# Changing a minibinder against an Adhaeribacter STAS/SEC14 domain-containing protein

Our target was a STAS/SEC14 domain-containing protein from Adhaeribacter.

Target sequence: MIYFDKPFATIELEQENNLLVLTWHGFANSEEFQEARTKAVQLSRLHGIKRWVSNMKEMKAIRQADQEWSVNTWLPEFLTLNIEKWAIVVSDDMFNQMAMSSMMSKMRPRLPYPVEYFQDVNAARNWAVR

Starting binder sequence: QTLYEQLEDLIIALSDAMDQADDDDDDDDDEIKDGMKAVDELFEIYKKENDEDDEDAKNIKRKVDLLKIYYEKFKKKKKKKKKKKQ

A model of the two together, with the target as the first chain:
């Protein structure tokens, strides 16, 4: 079921699989980026979601200020969710790849659960739901 | 808007323009070339005003370097398509 559907991002819940799928579409400005990431945490808390897929395949650059916001403001809220698995579908965009590497280098030491990288959303989903 | 933010916005706009460029529209190529020159000029000013060891300076340098790689790939793709049309 789709719970968030904007030009820049879509959030789907598969409650039978305890799964959230956040799919990004192109470039999101700061308001859009922060809205989608905040909404995903809110929906996860409301529905008891434990499994995440971040589909970044078509996602473009992430602004430096939003990378900093992700580590300093978003991550503390995300850590309250007791996520069990986080699957990330890697972007084709080199600017996105650089941003994700930078953010994850700072976030990964604080994440007490598996985070895995995939080239394909189906593989990511299959891993996340197991 | 800070000089960092101007550079970052221009980099994002240029990468988007290269992704969306029409293979048959040479006007897009001229605008992208002019934008790349603008990035170079703004980045030289940024380097004069900022310590190269500053974290923001390192971040924007990595982005400028990556944009140049992206531009070289873009030019290469355009050359291949012109050869096929001959």
């Amino acid at each position: 079921m789709i719970y968030f559907d904007k030009p820049f991002a879509t959030i789907e819940l598969e409650q039978e699989n305890n799964l959230l799928v956040l799919t990004w579409h192109g470039f999101a400005n700061s308001e859009e980026f922060q809205e989608a990431r905040t909404k995903a945490v809110q929906l996860s808390r409301l529905h008891g979601i434990k499994r995440w897929v971040s589909n970044m395949k078509e996602m473009k650059a992430i602004r430096q200020a939003d990378q900093e916001w992700s580590v300093n403001t978003w991550l503390p809220e995300f850590l309250t969710l007791n996520i069990e698995k986080w699957a990330i579908v890697v972007s084709d965009d080199m600017f996105n790849q650089m941003a994700m590497s930078s953010m994850m280098s700072k976030m990964r030491p604080r994440l007490p659960y598996p985070v895995e990288y995939f080239q394909d959303v189906n593989a990511a989903r299959n891993w996340a739901v197991r | 808007q800070t000089l960092y933010e101007q550079l970052e916005d221009l980099i994002i706009a240029l990468s988007d323009a290269m992704d969306q460029a029409d293979d048959d529209d040479d006007d897009d190529d001229d605008e992208i070339k002019d934008g790349m020159k603008a990035v170079d000029e703004l980045f030289e000013i940024y380097k004069k005003e900022n310590d190269e060891d500053d974290e923001d300076a390192k971040n924007i340098k990595r982005k400028v370097d990556l944009l140049k790689i992206y531009y070289e790939k873009f030019k290469k793709k355009k050359k291949k398509k012109k050869k096929k049309k001959q």

Every structure and every effect on binding here was a computer prediction, and none was measured.

## Round 1: L67F

We began with L67F in the binder's third helix, and predicted affinity fell. Leucine had rested against the target's F95, whereas phenylalanine only grazed it. The binder's S15 also lost contact with F95, and its Y70 with the target's M94. Perhaps the rigid ring fitted this spot poorly. The starting design remained the incumbent, our best so far.

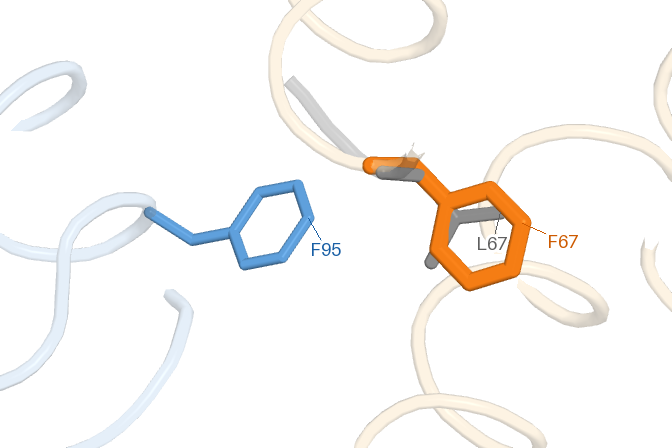
L67F beside the target's F95, with the old side chain gray, the new one orange and target residues blue. These views use one predicted model apiece and draw its polar contacts as dashes; the description keeps to bonds found in a majority of the models.

## Round 2: D9W, N59S, K63F, L66N

Together, D9W, N59S, K63F and L66N ranked far worse. The variant could not be placed reliably, so we had only the old contacts to go on. D9 had formed a salt bridge with the target's R63, N59 and K63 had met its Q64, and L66 had covered its M94, F95 and M98. Losing a charge pair or putting an amide on that greasy patch could each have hurt.

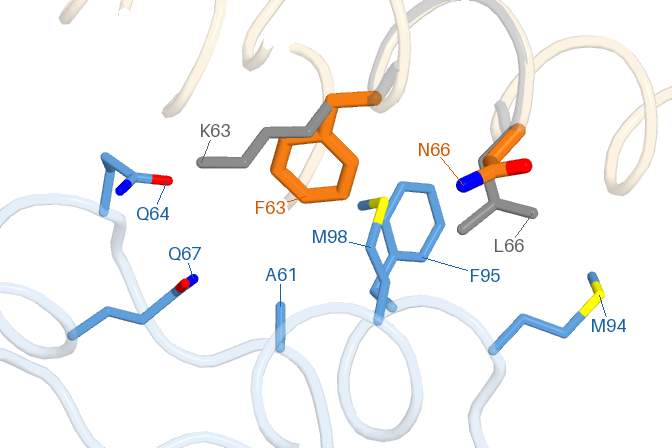
K63F and L66N laid onto the earlier design's pose, with target residues including Q64, M94, F95 and M98.

## Round 3: L67I

L67I was predicted to be neutral, and the incumbent stayed. Isoleucine kept leucine's contact with the target's F95, suggesting that either aliphatic shape would serve. The binder's Y70 again lost the target's M94, so that loss alone probably did not explain round 1.

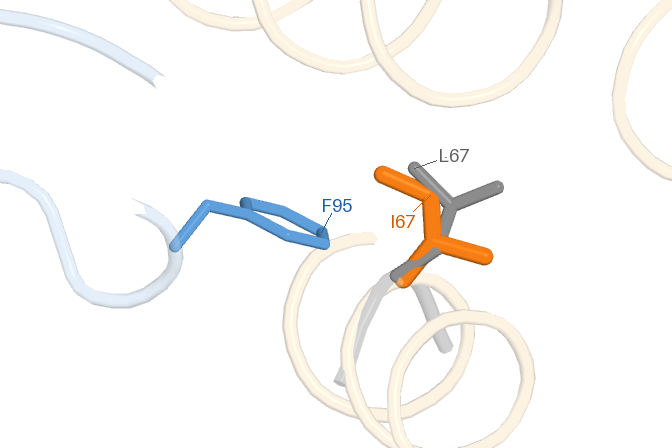
L67I beside the target's F95.

## Round 4: Y4F

With Y4F, in the first helix, predicted affinity rose, giving us a new incumbent. Both rings lay against the target's Q64, so the contacts did not explain the gain. Tyrosine's hydroxyl had made no hydrogen bond to the target and may simply have been unhelpful there.

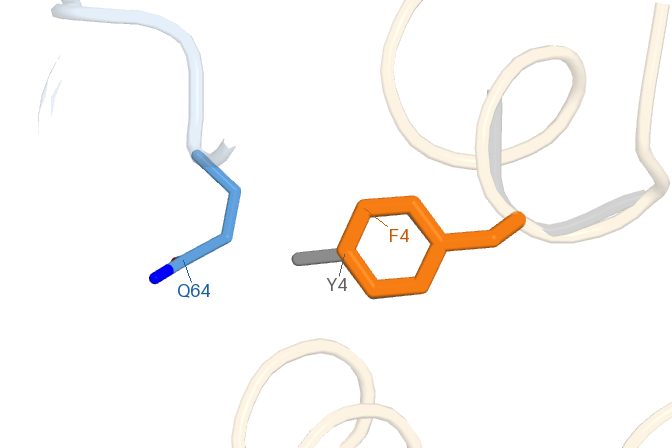
Y4F beside the target's Q64.

## Round 5: R62Q

R62Q brought a predicted loss and was dropped. Glutamine actually made fuller contact with the target's M98 than arginine had, and the binder's K63 settled against M98 too. Meanwhile, N59 traded its packing against the target's Q64 for a hydrogen bond, and I12 lost the target's R63. This mixed exchange offered no clear cause.

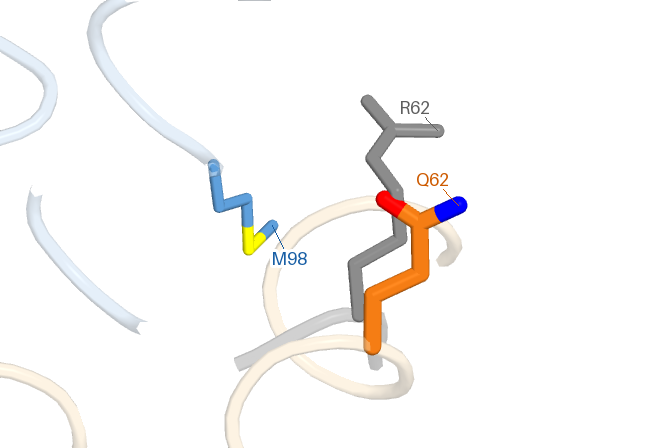
R62Q beside the target's M98.

## Round 6: D19E, K63R, L66E, Y70H

Predicted affinity was far lower with D19E, K63R, L66E and Y70H, and no dependable binding geometry emerged. In the incumbent, D19 had paired with the target's K60, K63 had only skimmed the surface, and L66 and Y70 had both leaned on the target's M94 and F95. Burying glutamate's charge among nonpolar side chains was a plausible culprit, though the changes were not separated.

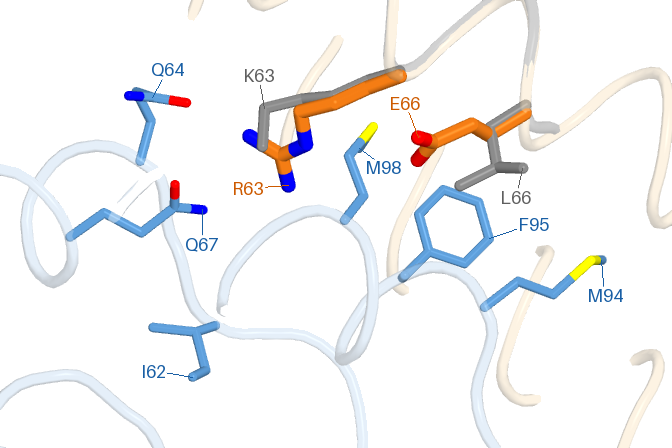
L66E and K63R laid onto the earlier design's pose, with target residues including Q64, M94, F95 and M98.

## Round 7: K73R

K73R left predicted affinity about the same, so the incumbent kept its lysine. Both side chains lay against the target's M94. Each offered a long, flexible chain with a positive tip, and the difference seemed to matter little.

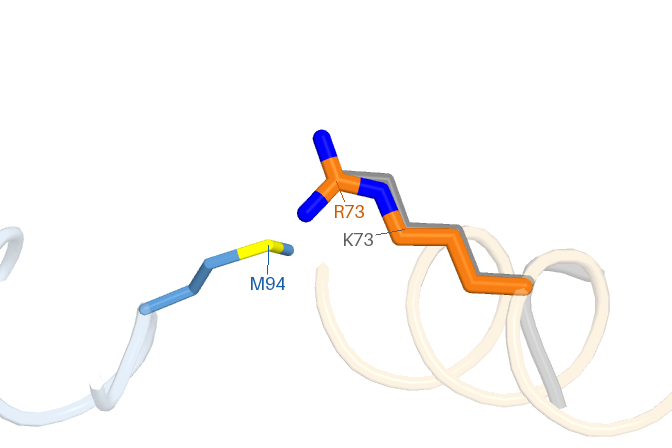
K73R beside the target's M94.

## Round 8: F4A, I12L, K63F, L66I

The combination of F4A, I12L, K63F and L66I was predicted to be deleterious. Alanine no longer reached the target's Q64, and L12 met its A61 instead of F27 and R63. The binder's F63 found the target's F95, though S15 and L67 lost it. I66 kept leucine's partners, and R62, I69 and Y70 gained contacts around the target's methionines. The losses along the first helix may have outweighed those gains, but we could not blame any one change.

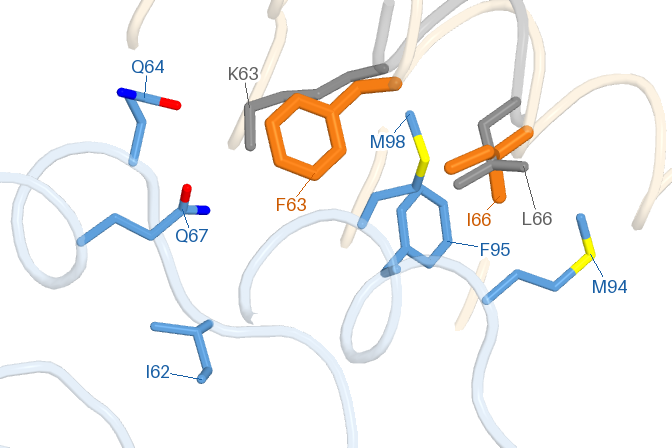
L66I and K63F with target residues including Q64, M94, F95 and M98.

## Round 9: S15F

On its own, S15F caused a large predicted loss. The small serine in the first helix had sat against the target's F95, and with phenylalanine there the binder had no credible placement. We could infer that a broad, rigid ring crowded this spot.

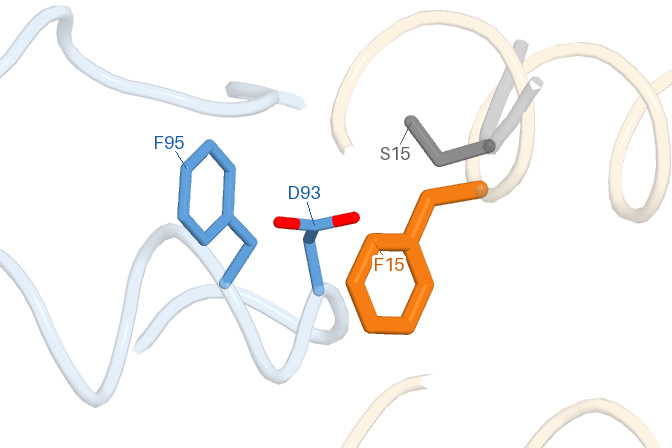
S15F with the target's D93 and F95.

## Round 10: L66I

L66I alone ranked better and joined Y4F in the incumbent. Like leucine, isoleucine covered the target's M94, F95 and M98. Around it, the binder's N59, R62 and K63 now all pressed against M98, while N59 left the target's Q64 and S15 left F95. The binder's D19 also moved clear of the target's like-charged D93.

Isoleucine branches closer to the backbone, which may have seated the third helix more snugly. Notice that this change had been part of a losing set in round 8.

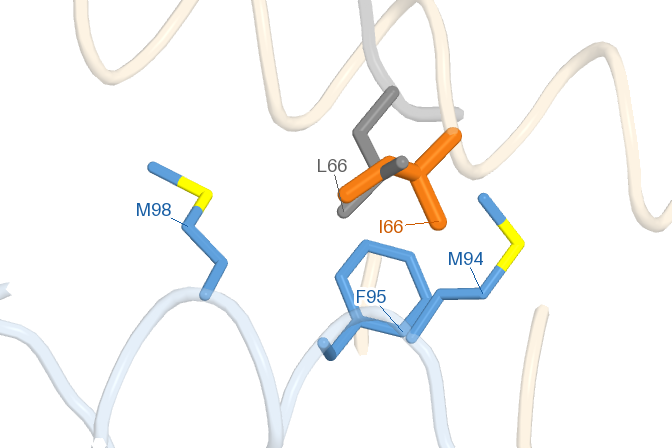
L66I against the target's M94, F95 and M98.

## Round 11: I66Q

Predicted affinity fell steeply with I66Q. Glutamine still touched the target's M94, F95 and M98, but the binder's N59 and K63 lost M98, and I69 lost M94. The partners at position 66 were the same, yet the chemistry was different: an amide gives up favorable bonds to water when buried, and this hydrophobic patch probably offered little in return.

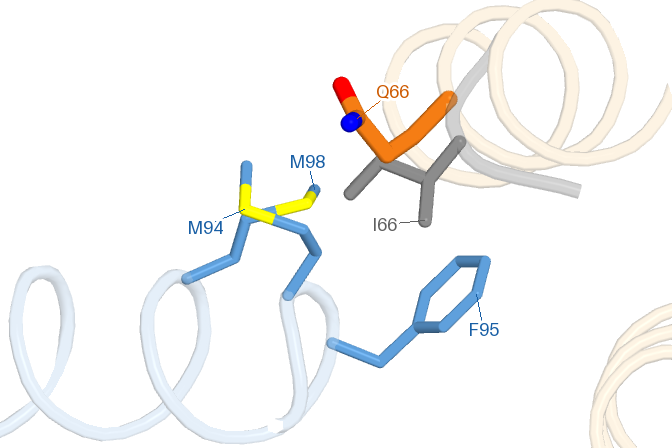
I66Q against the target's M94, F95 and M98.

## Round 12: D9E, I12W, R62L, Y70L

Next came D9E, I12W, R62L and Y70L, which ranked far worse. E9 preserved the salt bridge to the target's R63, and L62 still met its M98. Tryptophan added the target's I62 and F95 to isoleucine's partners, so a wider footprint was no guarantee of improvement.

L70 stayed against the target's M94 and F95 but lacked tyrosine's hydrogen bonds to D93 and the M94 backbone. Those missing bonds, or crowding by tryptophan, might have accounted for the result.

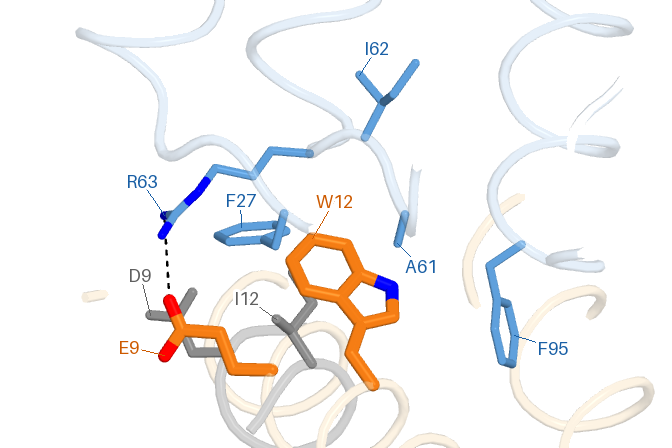
I12W and D9E with the target's F27, A61, I62, R63 and F95.

## Round 13: F4M, I66V, L67I, Y70F

F4M, I66V, L67I and Y70F were together predicted to be strongly deleterious, and the binder's position became uncertain. These conservative-looking changes removed the ring that had met the target's Q64, shortened the side chain on its hydrophobic patch, and deleted Y70's hydrogen-bonding hydroxyl. L67I had been neutral in an earlier background, making the others likelier suspects.

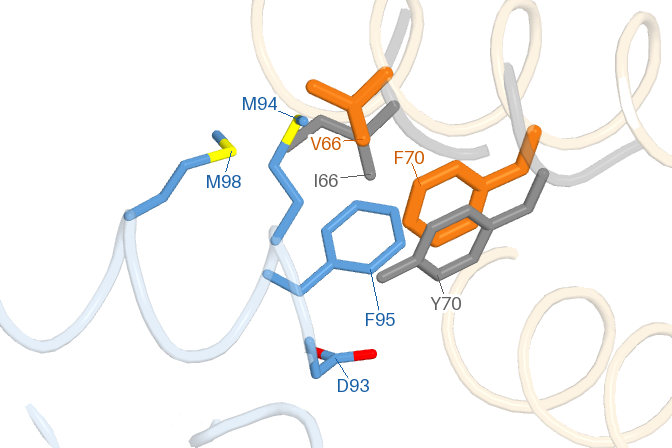
I66V and Y70F with the target's D93, M94, F95 and M98.

## Round 14: E8A

With E8A, predicted affinity was far lower. This first-helix glutamate had lain along the target's R63 and hydrogen-bonded to the backbone of its Q64. Alanine held no lasting contact, and new ones elsewhere, including the binder's D16 with the target's F27, did not compensate. Glutamate's reach and carboxylate apparently made it an anchor.

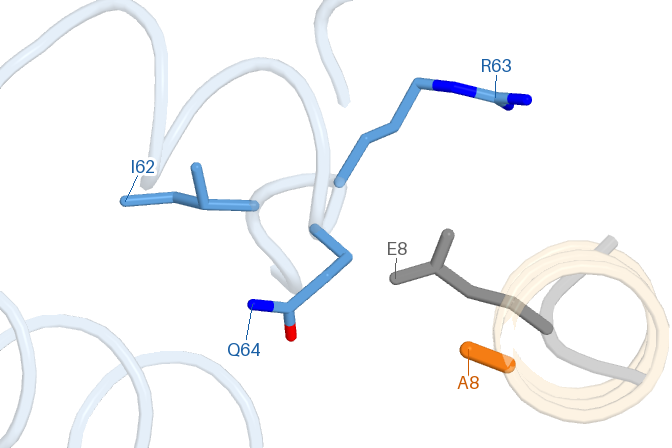
E8A with the target's I62, R63 and Q64.

## Round 15: S15K, N59I, K73R, K84N

S15K, N59I, K73R and K84N gave a predicted gain, and all entered the incumbent. Where serine had only brushed the target's F95, K15 lay against the ring and formed a salt bridge with the target's D93, despite nearing its positive K60. Unlike phenylalanine, lysine could bend and offer a complementary charge.

I59 met the target's Q64, whereas asparagine had met M98. R73 scarcely reached the target's M94, and position 84 had no stable contact before or after. The binder's Y70 lost its hydrogen bond to D93, while D56 moved clear of the target's like-charged E68. K15 and I59 were plausible contributors, but neither was tested alone.

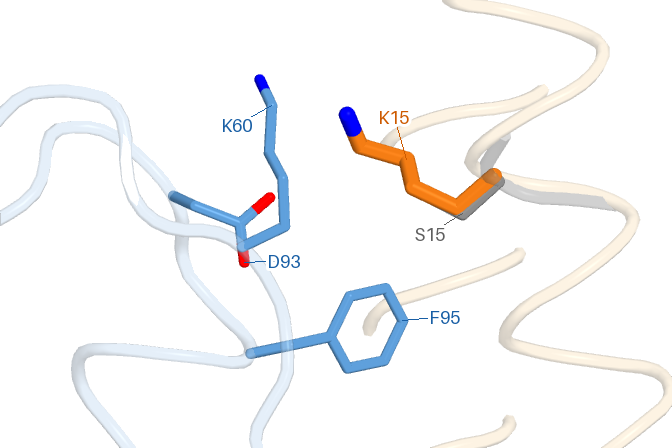
S15K with the target's K60, D93 and F95.

## Round 16: F4V, D9E, I12K, I59V

With F4V, D9E, I12K and I59V, predicted affinity dropped sharply and no trustworthy pose remained. F4 and I59 had both touched the target's Q64, D9 had paired with its R63, and I12 had rested on its F27. The smaller valines may have left gaps, and K12 may have brought an unwelcome charge near R63, though neither idea was isolated.

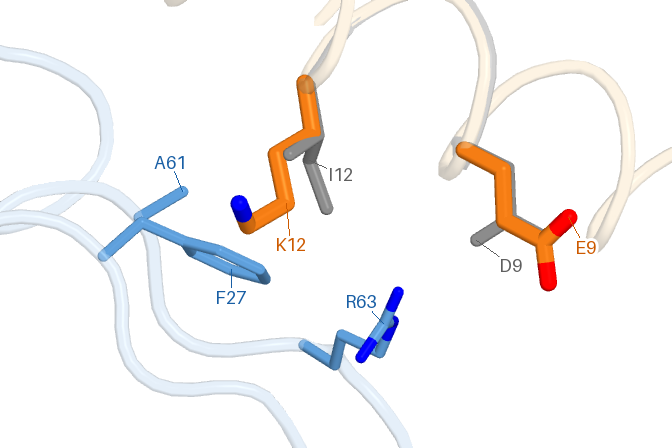
D9E and I12K laid onto the earlier design's pose, with the target's F27, A61 and R63.

## What the predictions favored

The best design came from round 15 and carried Y4F, S15K, N59I, L66I, K73R and K84N. It ranked far better than the start, with a confidently predicted interface.

Final binder sequence: QTLFEQLEDLIIALKDAMDQADDDDDDDDDEIKDGMKAVDELFEIYKKENDEDDEDAKIIKRKVDILKIYYERFKKKKKKKKKNKQ

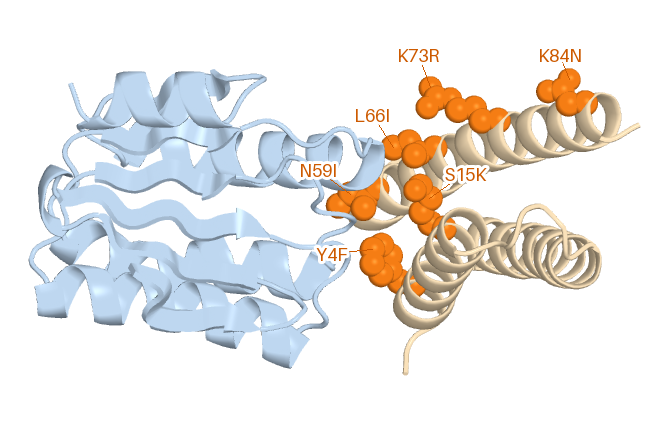
The final complex, with the target pale blue, the binder pale orange and side chains that differ from the start as orange spheres.

So what did this target want? At its M94, F95 and M98, the predictions favored hydrophobic cover, with isoleucine at binder position 66, supported by I11, I69 and the long side chains of R62 and K63. The binder's Y70 added a ring and a hydrogen bond to the M94 backbone, although it was never changed alone.

Around the target's R63 and Q64, they favored phenylalanine over tyrosine at binder position 4, and a hydrogen-bonding glutamate at position 8. The best design also paired its D9, K15 and D19 with the target's R63, D93 and K60, respectively, and set I12 against F27 and I59 against Q64. These choices had no support from single changes.

The predictions argued against a polar side chain at binder position 66, phenylalanine at 15 or 67, glutamine at 62, and trimming E8 to alanine. Suitable shape and chemistry appeared to matter more than touching more of the target.